User: What surface does this minibinder cover on its target, bacterial small ribosomal subunit protein bS16?

Target: MALRIRLQRHGSVHNPMYRVVVAESTASRDGKFVENLGLYNPRPRGKDVATQINLERADYWLGVGALPTDTVKSVLKKARASQAK

Starting binder: DKELNKKIIKKLEQLLEKVYDVLDLLEDNTGEARKKMEEAFNEFIDILKDVKNKKVKKKYKEMKEAYKKNGGNIADFILYFIPEIYDVVEILQ

Modelled complex:
Amino acid sequence: MALRIRLQRHGSVHNPMYRVVVAESTASRDGKFVENLGLYNPRPRGKDVATQINLERADYWLGVGALPTDTVKSVLKKARASQAK
Amino acid sequence: DKELNKKIIKKLEQLLEKVYDVLDLLEDNTGEARKKMEEAFNEFIDILKDVKNKKVKKKYKEMKEAYKKNGGNIADFILYFIPEIYDVVEILQ
């Protein structure tokens, strides 16, 4: 019942990337998730795949009560600014 | 000085691992994350305090000011901090 939106670490140890995922609060951080909302790349653009998040799906899950972590809140704020129409 | 830059880059890459650990810790434990973020930022300052490169000195000053203003919001700061560290590495390469 308790859904969270959190970062799931992906990529290599020295060059990590993160999936932004919806998961049950009891699921392990690297475990099963309900939906993959996209990719957060913490590195500067131009060297690798850029951050791209499905904001419509993020908004849906937020609207039904999924709880974002503080890092997800910040990632979404940044994505909304850069992906604005 | 290529040899000095190489040493600084290595320290910055080791620092990035610590900063990624802070990012992961923010998912579960904000109190410990705050302590580790402060430690990581102080290490960043120590690594760069004596660097002479003009572009790096500019970023050093900007990062000190940004931490002063925004260090209380760790999540926002860390998302800003990570790319800036990579930028310094790129300048020194």

Expert: Binder helices 1 and 4 cover strands, loops and a helix of the target. There, a largely nonpolar patch including Leu7, Tyr18, Tyr40 and Val75 is bordered by Arg9, Arg29 and Arg43. All structures and binding outcomes here are computational estimates, and none has been measured.

User: Does L23I/L26Q raise, lower or preserve binding?

Expert: It lowers predicted binding. On binder helix 1, Leu23 rests against target Leu7, Tyr18 and Thr71, and Leu26 also meets that threonine. The mutant has no reliable pose, so disturbed nonpolar packing is only an inference.

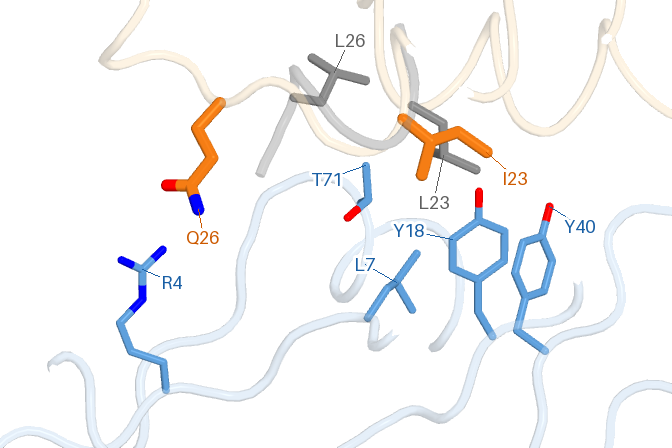
L23I/L26Q overlaid on the earlier pose near target Leu7, Tyr18 and Thr71, with old side chains gray, new ones orange and target residues blue. Each close-up shows one of several predicted models, with close polar atoms joined by dashes; the text follows the consensus of the predictions, so the two can differ.

User: Would you expect D21N/E27L/A75I to loosen the hold?

Expert: Yes, the predicted hold loosens greatly, with no dependable pose. Binder Glu27 hydrogen-bonds to target Thr69, Thr71 and the Leu7 backbone, which a leucine side chain cannot do. Enlarging binder Ala75 might also crowd target Asp70 and Thr71, while binder Asp21 only grazes target Arg9.

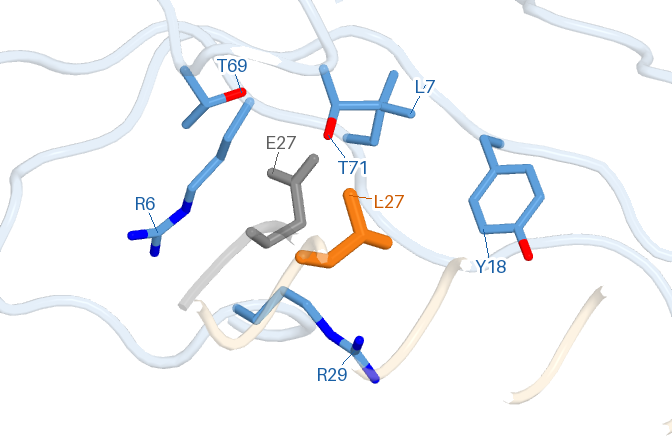
E27L beside target Leu7, Thr69 and Thr71.

User: Where does L79Y/I82T land relative to the current lead?

Expert: Far below it in predicted binding. On binder helix 4, Leu79 touches target Tyr40, Ser74 and Val75, and binder Ile82 meets target Pro42. Both replacements add hydroxyls that may be costly to bury, but the mutant's placement is uncertain.

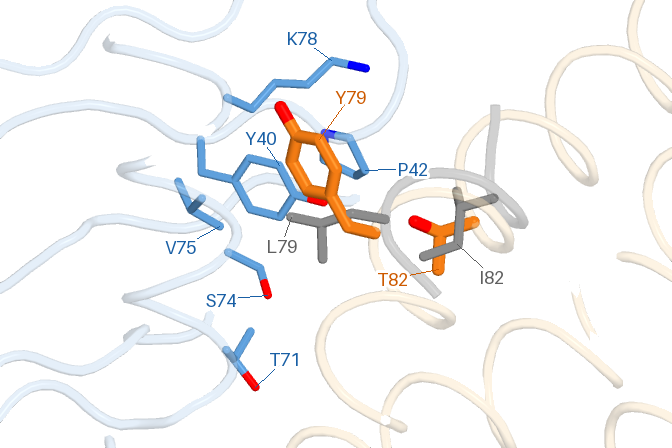
L79Y/I82T beside target Tyr40, Pro42 and Val75.

User: What does E27L/P83T do to binding?

Expert: It sharply lowers predicted binding and leaves no trustworthy pose. Leucine again removes binder Glu27's hydrogen-bonding group, a plausible cause, though replacing binder Pro83, which lies against target Pro44, could contribute.

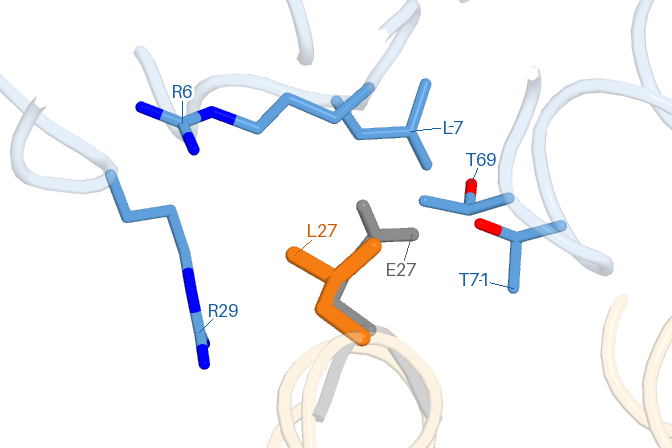
E27L overlaid on the earlier pose near target Leu7, Thr69 and Thr71.

User: Would D24E/E27M weaken the hold?

Expert: Yes, it is predicted to weaken. Binder Asp24 forms a salt bridge with target Arg9 and hydrogen bonds with target Tyr18 and Arg29. Glutamate may overreach, and methionine cannot reproduce binder Glu27's polar bonds, but no clear pose confirms either idea.

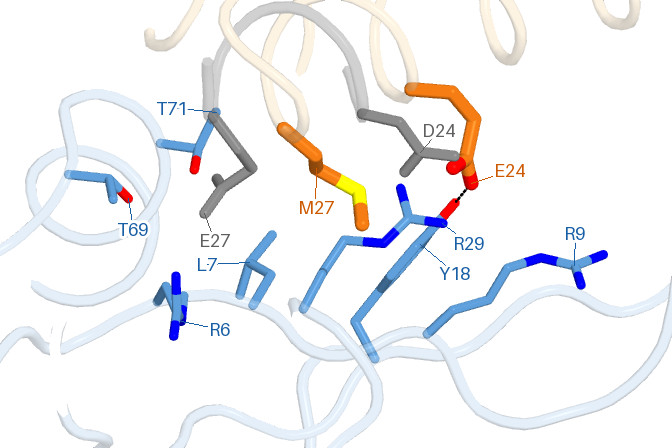
D24E/E27M among target Arg9, Tyr18, Arg29 and Thr69.

User: Where does E13Y/Y20F land?

Expert: Far above the start in predicted binding, making it the current lead. Binder Glu13 has no stable contact, whereas Tyr13 lies against target Val13 and His14 and hydrogen-bonds to Arg43. Binder Phe20 keeps the tyrosine's contacts with target Pro16, Tyr18 and Pro42, adding Arg9 and Val13.

Binder Leu16, Glu17 and Tyr86 also engage target Val13, although helix 4 loses some packing. Better coverage of the Val13 loop may explain the gain, which neither replacement can claim alone.

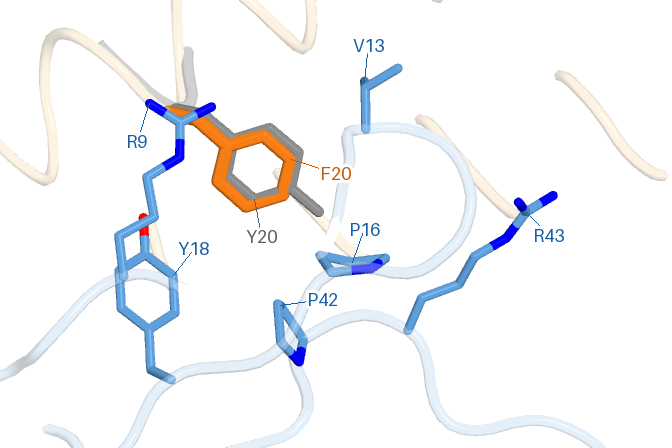
Y20F among target Val13, Pro16, Tyr18 and Pro42.

User: Does L23V/L79F raise, lower or preserve binding?

Expert: It raises predicted binding, and both replacements carry forward. Binder Val23 keeps target Tyr18 but releases Thr71. Binder Phe79 retains target Tyr40 and Val75 and trades Ser74 for Leu7 and Thr71. The larger ring and smaller valine may share this patch more snugly.

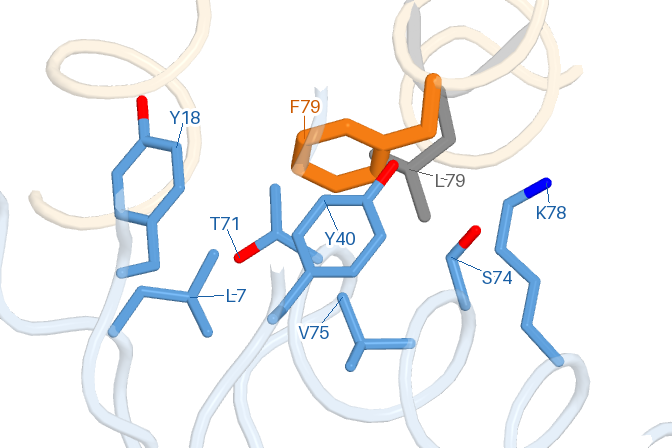
L79F among target Leu7, Tyr40, Thr71 and Val75.

User: Would you expect E27D/F79W/I82A to loosen the hold?

Expert: Yes, the modelled hold loosens. Binder Trp79 reaches further, to target Tyr18, Pro42 and Lys78, and binder Ala82 gives up only a glancing contact. The shorter binder Asp27 pairs with target Arg29 but loses the hydrogen bonds to Leu7, Thr69 and Thr71, which may outweigh the added packing.

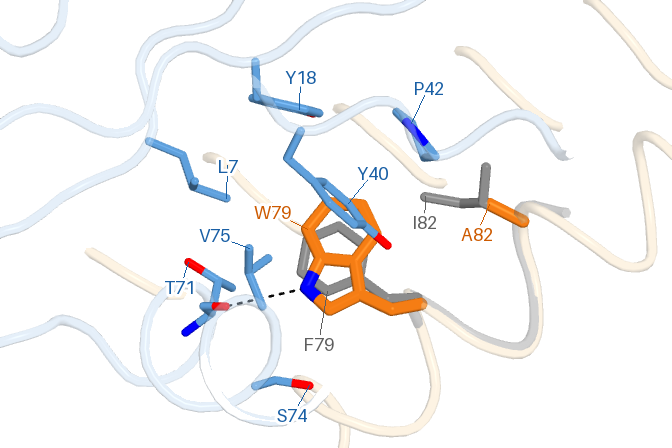
F79W/I82A near target Tyr18, Tyr40 and Pro42.

User: Where does E27Q/G31E stand against the current lead?

Expert: Far below it, by prediction. Binder Gln27 keeps hydrogen bonds to target Leu7 and Thr71 but loses the one to Thr69, along with the negative charge. Binder Glu31 makes no lasting contact, though replacing a loop glycine could strain the fold.

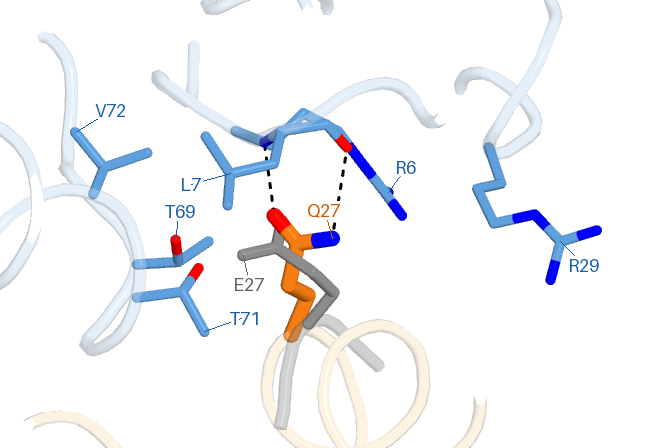
E27Q beside target Leu7, Thr69 and Thr71.

User: How does I8V/E27Q affect binding?

Expert: It lowers computed binding. Binder position 8 stays off the interface, while Gln27 again loses the bond to target Thr69 and contact with Arg6. That recurrence suggests an amide cannot fully replace the carboxylate here.

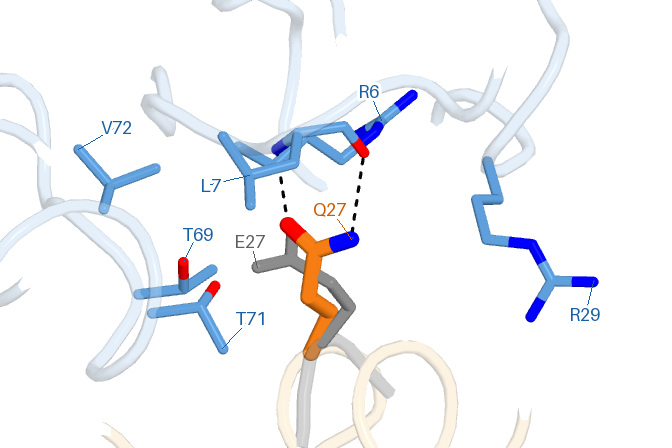
E27Q near target Arg6, Leu7 and Thr69.

User: Would T30K/P83E/E90D loosen the hold?

Expert: No, the predicted hold tightens, and this mutant becomes the current lead. Binder Pro83 only brushes target Pro42, whereas the glutamate packs against it, hydrogen-bonds to target Tyr40 and forms a salt bridge with Lys78. That is the likeliest source of the gain, though it is not isolated. Binder Lys30 has no steady partner, and Asp90 keeps the bridge to target Arg43 while losing Arg45.

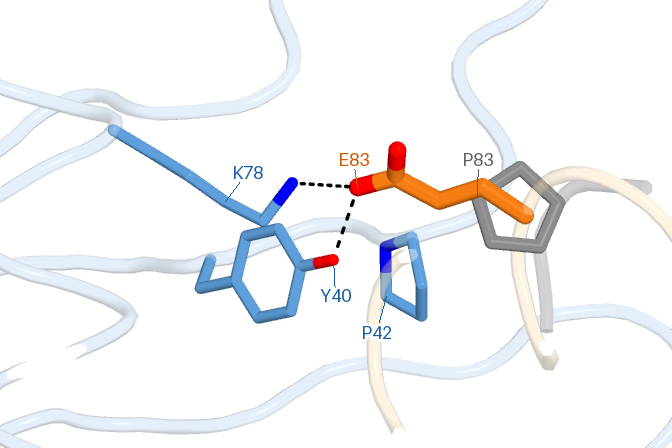
P83E beside target Tyr40, Pro42 and Lys78.

User: Where does F79I/E83A/D90T land?

Expert: Far below the current lead in predicted binding. Binder Ile79 touches target Tyr40 and Lys78, giving up Leu7, Thr71, Ser74 and Val75. Binder Ala83 and Thr90 lose the salt bridges to target Lys78 and Arg43. New bridges elsewhere apparently cannot compensate.

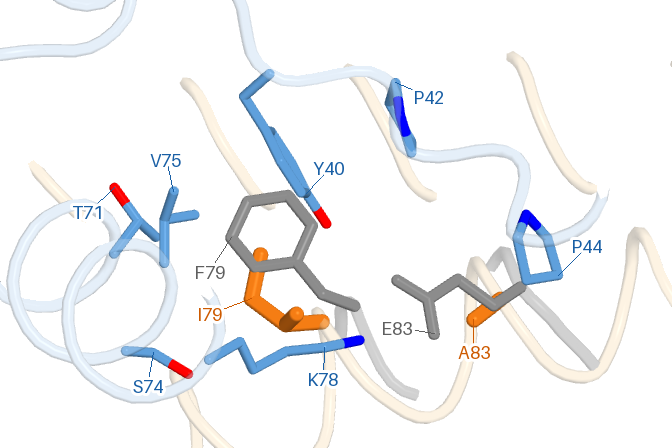
F79I/E83A near target Tyr40, Val75 and Lys78.

User: Does D21N/Y86N raise, lower or preserve binding?

Expert: It lowers expected binding greatly. In the current lead, binder Asp21 pairs with target Arg9, and binder Tyr86 hydrogen-bonds to the target's Val13 backbone while touching Pro16 and Arg43. Asparagine offers neither the charge nor the ring's reach, a possible explanation, although the mutant's pose is unresolved.

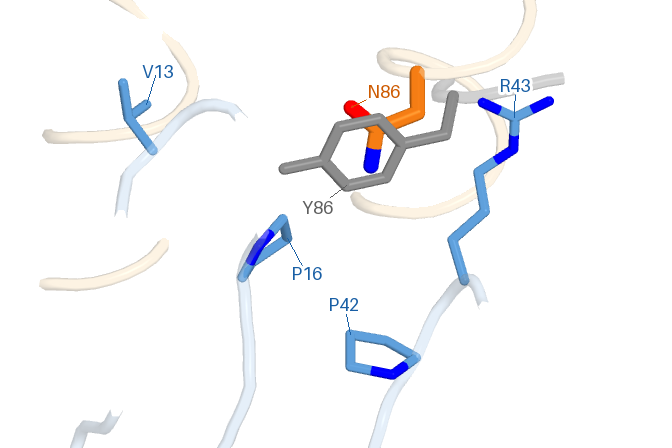
Y86N near target Val13, Pro16 and Arg43.

User: Would you expect Y13I/Q93E to loosen the hold?

Expert: No, the predicted hold is about unchanged, and the current lead stays. Binder Ile13 still covers target Val13 and His14 but cannot hydrogen-bond to Arg43, which gains a salt bridge from the binder's terminal Glu93. The effects may cancel.

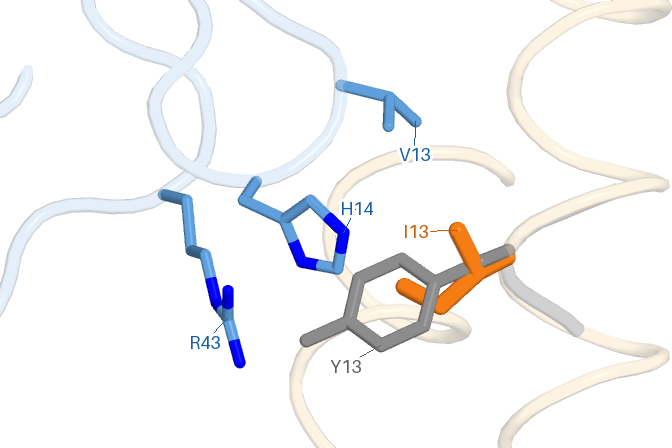
Y13I beside target Val13, His14 and Arg43.

User: Where does D28Y/D90W rank?

Expert: Far below the current lead in modelled binding. Binder Asp28 and Asp90 form salt bridges with target Arg29 and Arg43. The rings instead lie against target Arg29 and Arg45, and the tyrosine bonds to the Arg29 backbone. These arginines seem better served by opposite charge than by bulk.

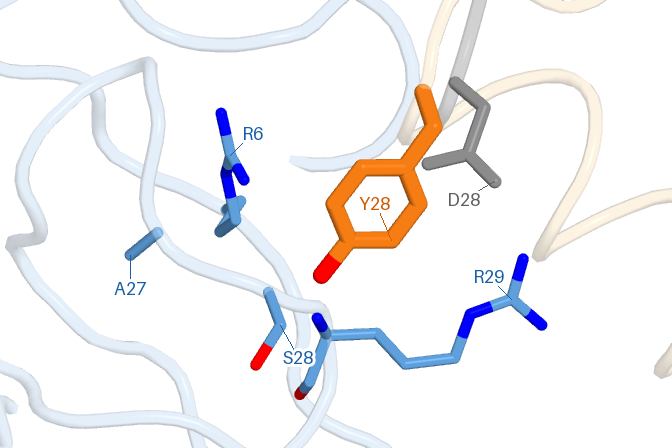
D28Y near target Arg6 and Arg29.

User: What does E17Q/F20Y/D90A do to binding?

Expert: It lowers predicted binding steeply. Binder Gln17 and Ala90 lose salt bridges to target Arg9 and Arg43. Binder Tyr20 gains a backbone hydrogen bond with target Arg9 but loses packing against Val13 and Pro42. Both lost charge and the restored hydroxyl could contribute.

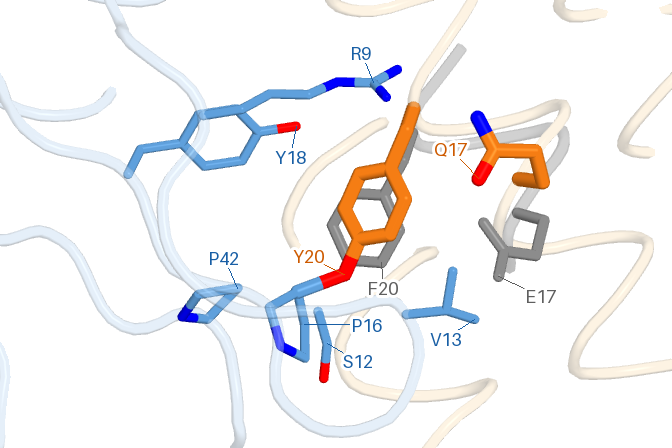
E17Q/F20Y near target Arg9, Val13, Pro16 and Tyr18.

User: Which design comes out best overall?

Expert: The one carrying E13Y/Y20F/L23V/T30K/L79F/P83E/E90D, which has a confidently modelled interface and far better predicted binding than the start.

Final binder: DKELNKKIIKKLYQLLEKVFDVVDLLEDNKGEARKKMEEAFNEFIDILKDVKNKKVKKKYKEMKEAYKKNGGNIADFIFYFIEEIYDVVDILQ

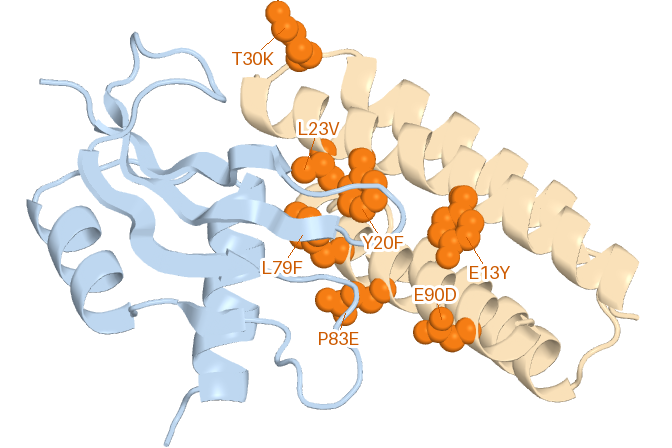
The whole final complex, with the target pale blue, the binder pale orange and side chains that differ from the start as orange spheres.

User: What does this target want from a binder?

Expert: The predictions favor a nonpolar center ringed by acids, though each position's role is inferred from combined replacements. In the center, they favor binder Phe20 against target Val13, Pro16 and Tyr18, and binder Phe79, with the small Val23, over the patch around target Leu7, Tyr40 and Val75. Binder Tyr13 and Tyr86 cover the target's Val13 loop, and isoleucine is tolerated at binder position 13 alongside Q93E.

Around that center, they favor binder Glu27 bonding to target Leu7, Thr69 and Thr71, and binder Glu83 reaching target Tyr40 and Lys78. Acids at binder positions 17, 21, 24, 28 and 90 meet target Arg9, Arg29 and Arg43. The predictions argue against neutralizing these acids, swapping them for bulky rings, shortening binder Glu27, or giving up the rings at binder positions 79 and 86.